The target was a TetR/AcrR family transcriptional regulator from Mycobacteriales.

Target sequence: MGARDRPSVPTRSDRDRILDAAEVCLLERGIGKTTMAEVAAAAGVSRAWLYRLYQDKVSLFGAVMVRIDSVHWQSEGVRVRAATTLVDTIVESVLLARQMQQRPLIVKLRESEPAAFSQVAEIGMQHFIPWLSATWRGYLVAAQRRGEVSPEISLDLASEWVARIVLSMCTVPSRVVDTDDRDSMRPFVNQFLLHGLHAPTTAAESEKANASTG

Starting binder: MPFFSKEFAAYLEVLIYLNYKDVNKFQKLINKAKAGESKEAREKYLKKMAKFLKELGFSKEEIEAVIKFFRKM

Backbone model:
């Protein structure tokens, strides 16, 4: 239990303690059996402090999921960071996000508490899109420097678009492409996902891309 | 990450720790700062962003890094 004075506004450190405690509670008791009072006690904070940050259990566990996702991207994202083309950056990102879906905690919650997990995941995804979009802005700037992305596009719009595509590909199984196989994903991403982002191409290349769809 | 600046990393960290409602409010301030047609208009909203983060308990160092990131945009 912390010995420090509590300021009137929660600090970043207070938020970390709360999310750490909530994650432990999630692992031990799951969503349904965990109460906000138990999380507050485990974090060494009052319930009033906890509610100032997270209005309910679903919002709290959504934030836990966002932090778990961000750590996963940072610690397991070597191939994403090492990619030398935008196509491969996107392909490796989908593969990384698919790995997140396969983590034991996620699988367990989806199987044992599907309705509660669905609510938490929905809030988590809405919260995570800004983080993922901001991350993708960085990758798109690098791709522009390499000449792969038009200098004329809105980086804000493009980054959110890519973030939403990656999220979509990792959460809903495809019937036509194997989202766990980079060799299947690369032509899909190249042909269908990047044409609006490419630096100007010749008319012949545009006609070929259109002709090869569906 | 080699292409992520310290300022950008600070922004990513802030996004993790904002709750859902605060993310939306922060995004509105970002949008207004970007839409500013003059230096004065943009600086007005950068100051509002800094105040917003301060009221939510972020450190002076984090706030300065985030504002520096957006000032460069």
């Amino acid at each position: 239990m912390g010995a420090r004075d509590r300021p009137s506004v929660p600090t970043r450190s207070d938020r970390d303690r709360i999310l750490d405690a909530a994650e432990v509670c999630l692992l031990e008791r799951g969503i349904g059996k965990t109460t906000m009072a138990e999380v507050a006690a485990a974090a060494g904070v009052s319930r009033a402090w906890l509610y100032r940050l997270y209005q309910d259990k679903v919002s709290l566990f959504g934030a836990v999921m966002v932090r778990i996702d961000s750590v996963h991207w940072q610690s397991e994202g070597v191939r994403v960071r090492a990619a030398t083309t935008l196509v491969d950056t996107i392909v490796e990102s989908v593969l990384l996000a698919r790995q997140m879906q396969q983590r034991p905690l996620i699988v367990k919650l989806r199987e044992s508490e599907p309705a509660a997990f669905s609510q938490v995941a929905e809030i988590g995804m809405q919260h995570f899109i800004p983080w993922l979009s901001a991350t993708w802005r960085g990758y798109l700037v690098a791709a522009q420097r390499r000449g792969e992305v038009s200098p004329e596009i809105s980086l804000d719009l493009a980054s959110e678009w890519v973030a939403r595509i990656v999220l979509s590909m990792c959460t809903v199984p495809s019937r036509v492409v194997d989202t766990d196989d980079r060799d299947s994903m690369r032509p899909f991403v190249n042909q269908f996902l990047l044409h609006g982002l490419h630096a100007p191409t010749t008319a012949a290349e545009s006609e070929k891309a259109n002709a090869s769809t569906g | 990450m080699p292409f992520f600046s310290k300022e950008f990393a600070a922004y990513l960290e802030v996004l993790i720790y904002l709750n859902y409602k605060d993310v939306n409010k922060f995004q509105k301030l970002i949008n207004k700062a970007k839409a500013g047609e003059s230096k004065e208009a943009r600086e007005k909203y950068l100051k509002k962003m800094a105040k917003f983060l301060k009221e939510l308990g972020f450190s002076k160092e984090e706030i300065e890094a985030v504002i520096k990131f957006f000032r460069k945009m």

Every structure and outcome here reflects a computer's prediction of the interface, and none was measured in a lab.

With Y17→V/E62→Q, predicted binding was weaker than for the starting binder, which remained the baseline. The binder's Y17, on its first helix, had lain against the target's R12, R15, D16, L19 and R67, hydrogen-bonding to R15 and D16. E62, on the fourth helix, had formed a salt bridge with target R12. The variant could not be placed reliably, perhaps because valine lacks tyrosine's reach and glutamine lacks glutamate's charge.

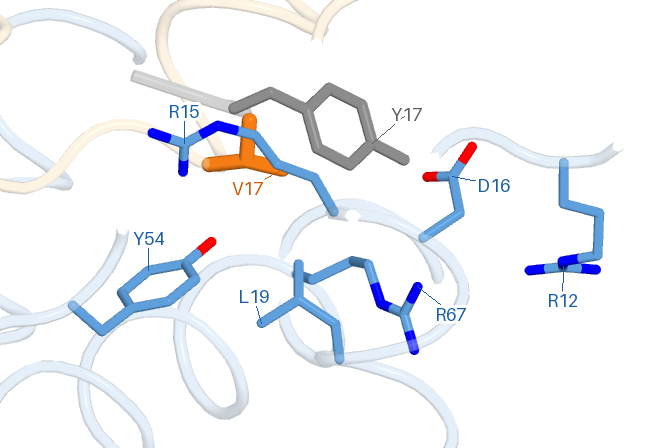
Y17→V near the target's R12, R15, D16 and R67, with the old side chain gray, the new one orange and target residues blue. Dashes in these pictures mark polar contacts in a single prediction; the description keeps to bonds found in a majority of the models.

E13→D/L56→Q raised predicted affinity and became the baseline. The shorter D13 kept the first helix's salt bridge to target R12 and also packed against it. On the third helix, Q56 preserved leucine's backbone hydrogen bond to target R15 and added another, as a polar amide can. These gains may have outweighed the loss of a backbone bond from binder L12 to target W131.

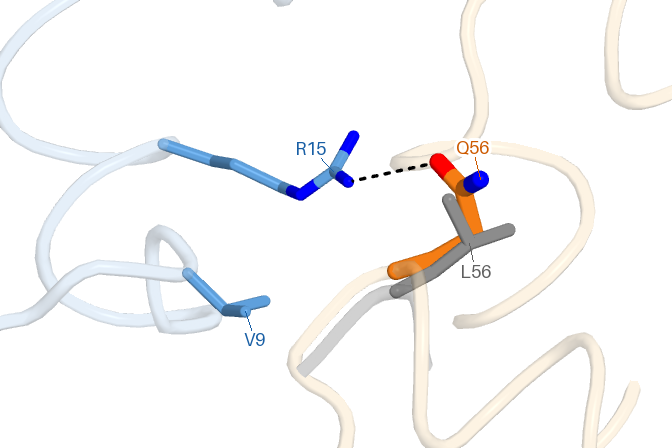
L56→Q with the target's V9 and R15.

Predicted affinity rose with F3→Y/K72→A, and both mutations were carried forward. In the binder's N-terminal loop, F3 had rested on target G138. Tyrosine kept that contact while packing against and hydrogen-bonding to target R137, and the neighboring binder F4 settled onto G138. Position 72 made no lasting contact before or after, so the new hydroxyl was the likelier cause.

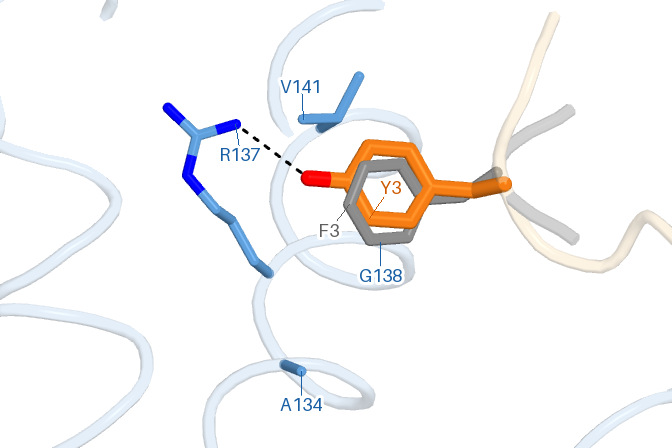
F3→Y with the target's R137 and G138.

L12→Y/Y17→F made predicted binding much weaker, and no dependable complex emerged. The binder's L12, on the first helix, had packed against target W131, where tyrosine may have been too bulky. Phenylalanine kept the ring at 17 but removed the hydroxyl, the probable partner of target D16. Either mutation could have been responsible.

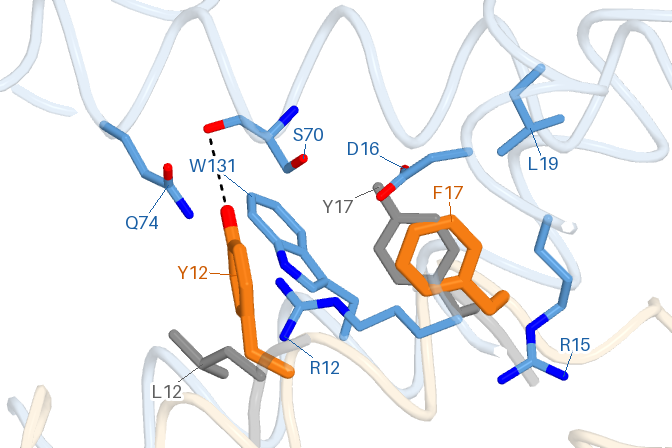
Y17→F and L12→Y with the target's R15, D16 and W131.

For Y3→M/Y17→K, predicted affinity fell. M3 gave up tyrosine's hold on target R137 and G138. K17 formed a salt bridge with target D16 and backbone hydrogen bonds to R15 and Y54, but lost the ring's broad packing. A complementary charge apparently could not make up for two missing aromatic side chains.

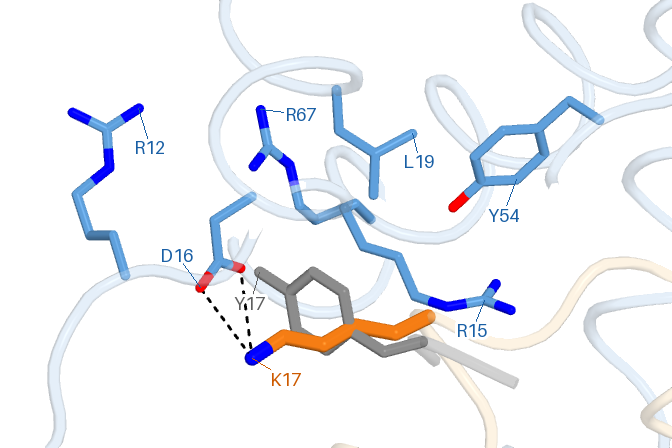
Y17→K with the target's R15, D16 and Y54.

Predicted affinity dropped sharply with L12→E/G57→P. E12 still touched target W131 and hydrogen-bonded to it and to S70. In a binder loop, P57 packed against target P10 and L53, where glycine had only grazed the surface, and gained a backbone bond to R15. Meanwhile binder Q56 lost its own backbone bond to R15, and I16 left W131. The cost may have come from burying a carboxylate or stiffening the loop.

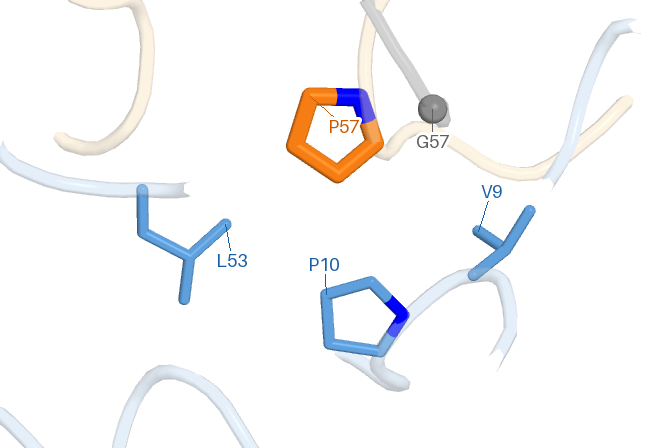
G57→P near the target's V9, P10 and L53, with the old binder laid onto the new pose.

D13→W/K21→I gave far weaker predicted binding. Tryptophan removed the binder's acidic partner at 13 for target R12 and put a large ring in its place. K21, on the second helix, had only brushed target Q55 in the baseline. The variant's position on the target was uncertain, so blaming the lost salt bridge or crowding was only an inference.

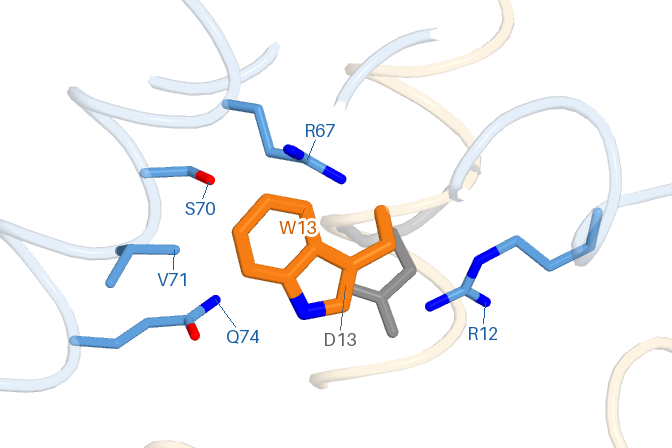
D13→W near the target's R12, R67 and S70, with the variant laid onto the earlier design's pose.

A steep fall in predicted affinity followed L12→N/Y17→D, again without a trustworthy binding arrangement. Asparagine offered target W131 a polar amide in place of leucine's hydrocarbon. Aspartate removed the binder's ring at 17 and would have brought a negative charge near target D16.

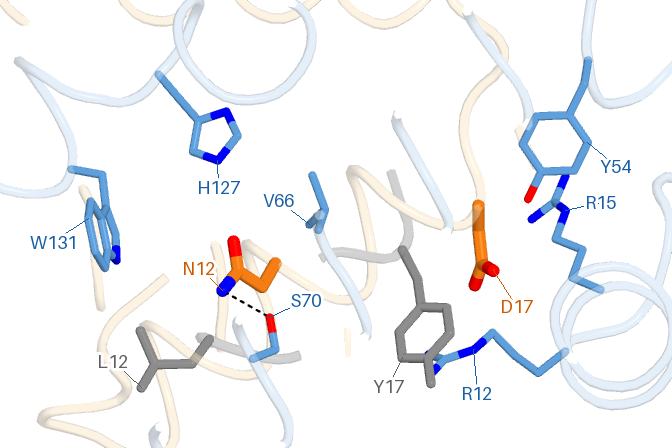
Y17→D and L12→N with the target's R12, R15 and W131.

With I16→V/M73→L, predicted binding was stronger, and this variant became the baseline. On the first helix, I16 had packed against target R67, S70 and W131, whereas the smaller valine sat against V66 and R67. The binder's terminal residue lost a marginal contact with target R137, and its M1 reached target A142. Valine may have fitted more comfortably, though the contacts offered no clear explanation.

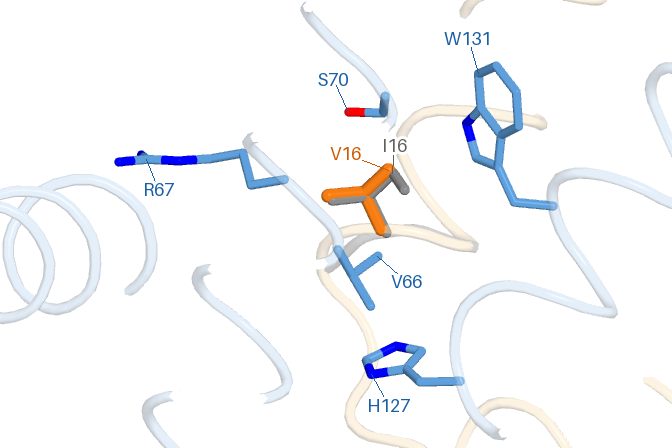
I16→V with the target's V66, R67, S70 and W131.

Y17→Q/N19→Q lowered predicted affinity greatly. Q17 retained the hydrogen bonds to target R15 and D16 but no longer packed against D16, L19 or R67. In the following loop, Q19 kept asparagine's bond to the backbone of target L53 and added contacts with Y54 and Q55. With the hydrogen bonds preserved, the lost ring packing was a plausible cause.

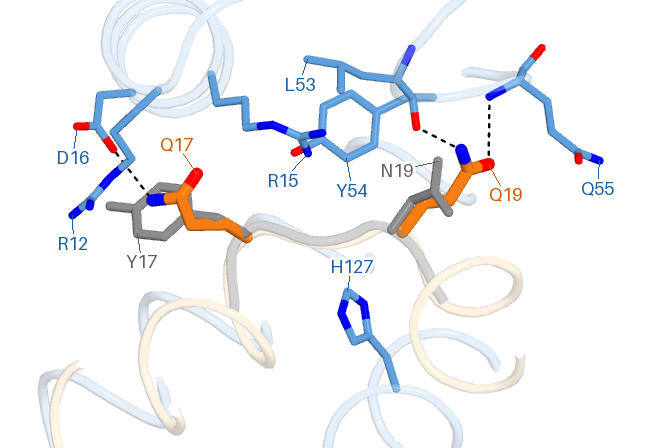
Y17→Q and N19→Q with the target's R15, D16, L53 and Q55.

Predicted binding was much weaker for L12→I/V23→Y. Isoleucine packed against target A134 instead of W131, while position 23, on the second helix, still touched target P130. The binder's L15 and L18 both lost backbone hydrogen bonds to target H127. Branching at 12 or extra bulk at 23 may have shifted the first helix.

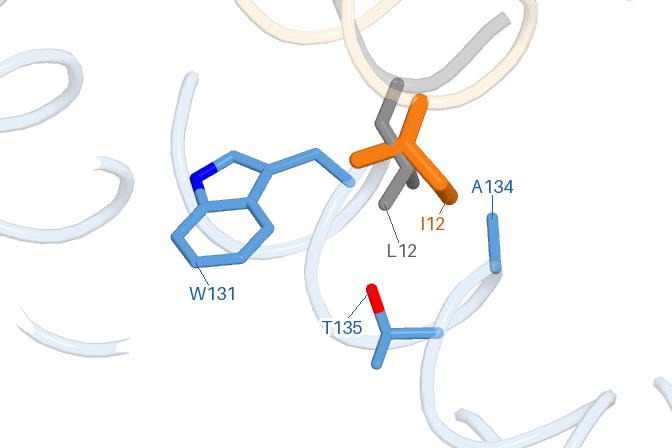
L12→I with the target's W131, A134 and T135.

Under Y3→F/E55→L, predicted affinity declined. F3 touched target Y139 but gave up R137 and G138, and binder F4 also left G138. Position 55, on the third helix, only skimmed target V9 with either side chain. This reversal of the earlier F3→Y mutation supported a role for the hydroxyl.

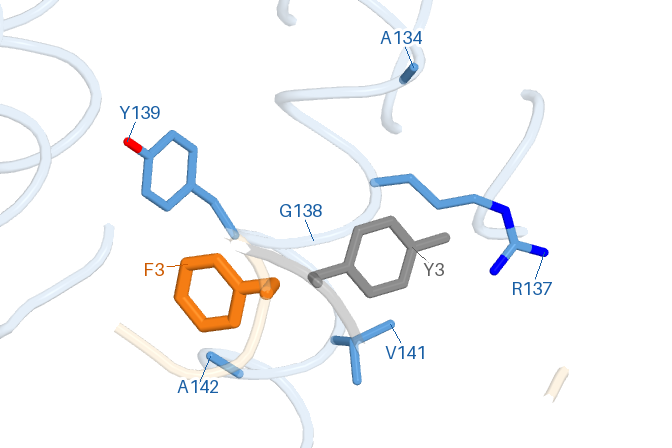
Y3→F with the target's R137, G138 and Y139.

Y20→R/Q27→M strengthened predicted binding and became the baseline. Both positions lay on the binder's second helix. Arginine packed against target Q126 and H127 as tyrosine had, while methionine reached target P130, where glutamine had made no consistent contact. That added nonpolar packing was a reasonable explanation, although neither mutation was tested alone.

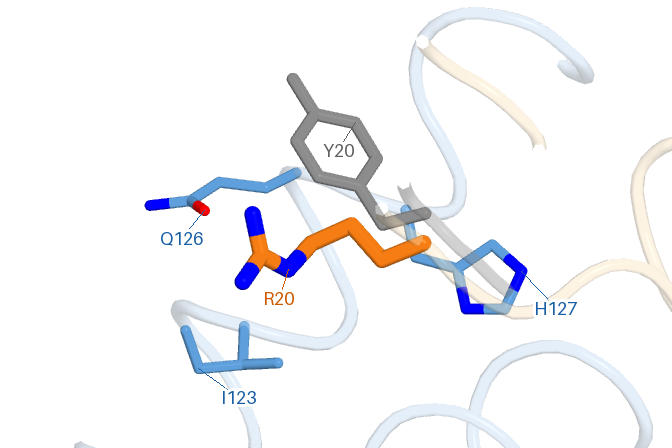
Y20→R with the target's I123, Q126 and H127.

F4→E/L12→F brought a large drop in predicted affinity and left the binder's placement unresolved. In the N-terminal loop, F4 had covered target G138 and Y139, a surface probably ill suited to a charge. Phenylalanine at 12 may also have been too large for leucine's place against target W131.

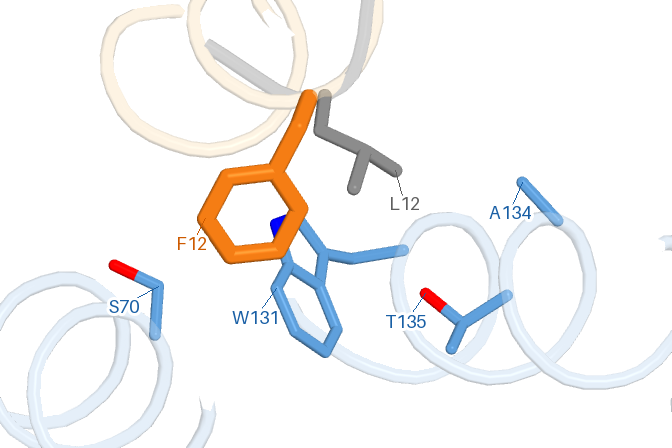
L12→F near the target's W131 and A134, with the variant laid onto the earlier design's pose.

With A9→Q/G36→S, predicted binding was far weaker. Neither position, one in the first helix and one in a loop, held a persistent target contact before or after. Yet binder Y3 lost its hydrogen bond and packing with target R137, and M1 left target V141. An indirect change in the binder's shape was possible, but the contacts did not reveal its origin.

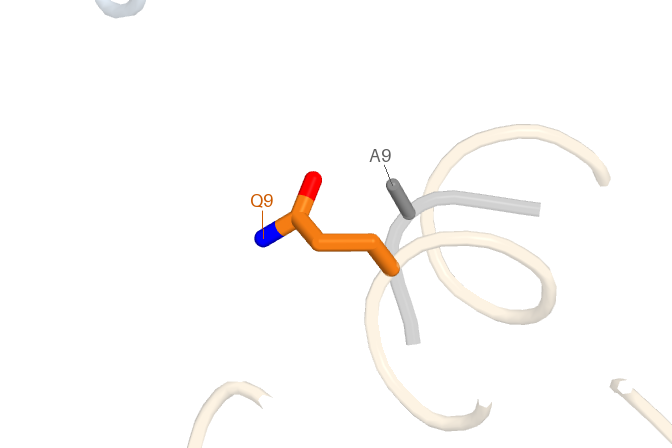
A9→Q, with no target residue close enough to be drawn.

Predicted affinity fell steeply for Y3→G/K39→R, which yielded no credible complex. Glycine removed the side chain that had held target R137 and G138, and probably loosened the loop. K39, on the third helix, had not been engaging the target, making position 3 the more likely source.

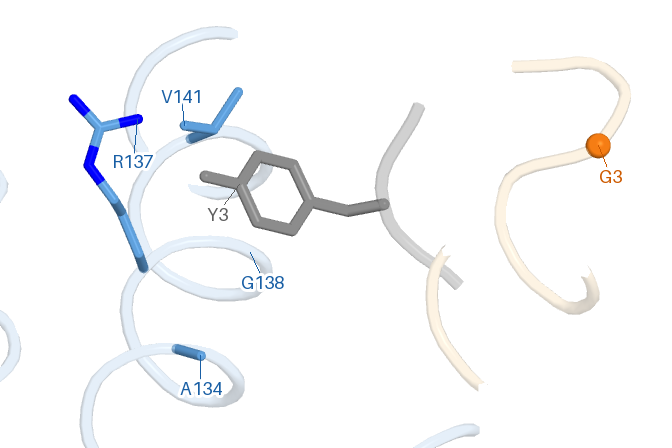
Y3→G near the target's R137 and G138, with the variant laid onto the earlier design's pose.

The best design carried F3→Y/E13→D/I16→V/Y20→R/Q27→M/L56→Q/K72→A/M73→L. Its interface was modelled with confidence, and its predicted binding was far stronger than the starting binder's.

Final binder: MPYFSKEFAAYLDVLVYLNRKDVNKFMKLINKAKAGESKEAREKYLKKMAKFLKEQGFSKEEIEAVIKFFRAL

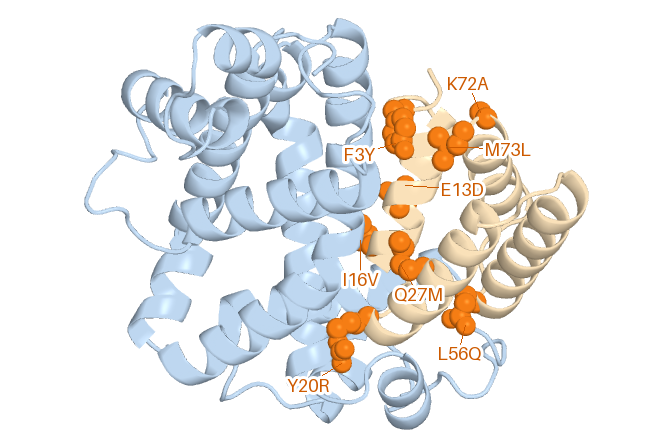
The whole final complex, with the target pale blue, the binder pale orange and side chains that differ from the start as orange spheres.

Because mutations came in pairs, each positional preference remained an inference. The predictions favored a first helix with tyrosine at 17, combining broad packing around target R12, R15, L19 and R67 with a hydrogen bond to D16. They also favored leucine at 12 against target W131, a compact valine at 16 by V66 and R67, and backbone bonds from binder L15 and L18 to target H127.

Around that core, the preferred binder met the target's arginines with polar groups: acids at 13 and 62 for R12, glutamine at 56 for R15 and tyrosine at 3 for R137. It covered target G138 and Y139 with F4, Q126 and H127 with R20, and P130 with V23 and M27. The predictions argued against replacing the binder's L12, Y17 or Y3, even with close relatives, against a bulky neutral residue at 13, and against trading packing for extra hydrogen bonds or assuming that positions away from the target were free to change.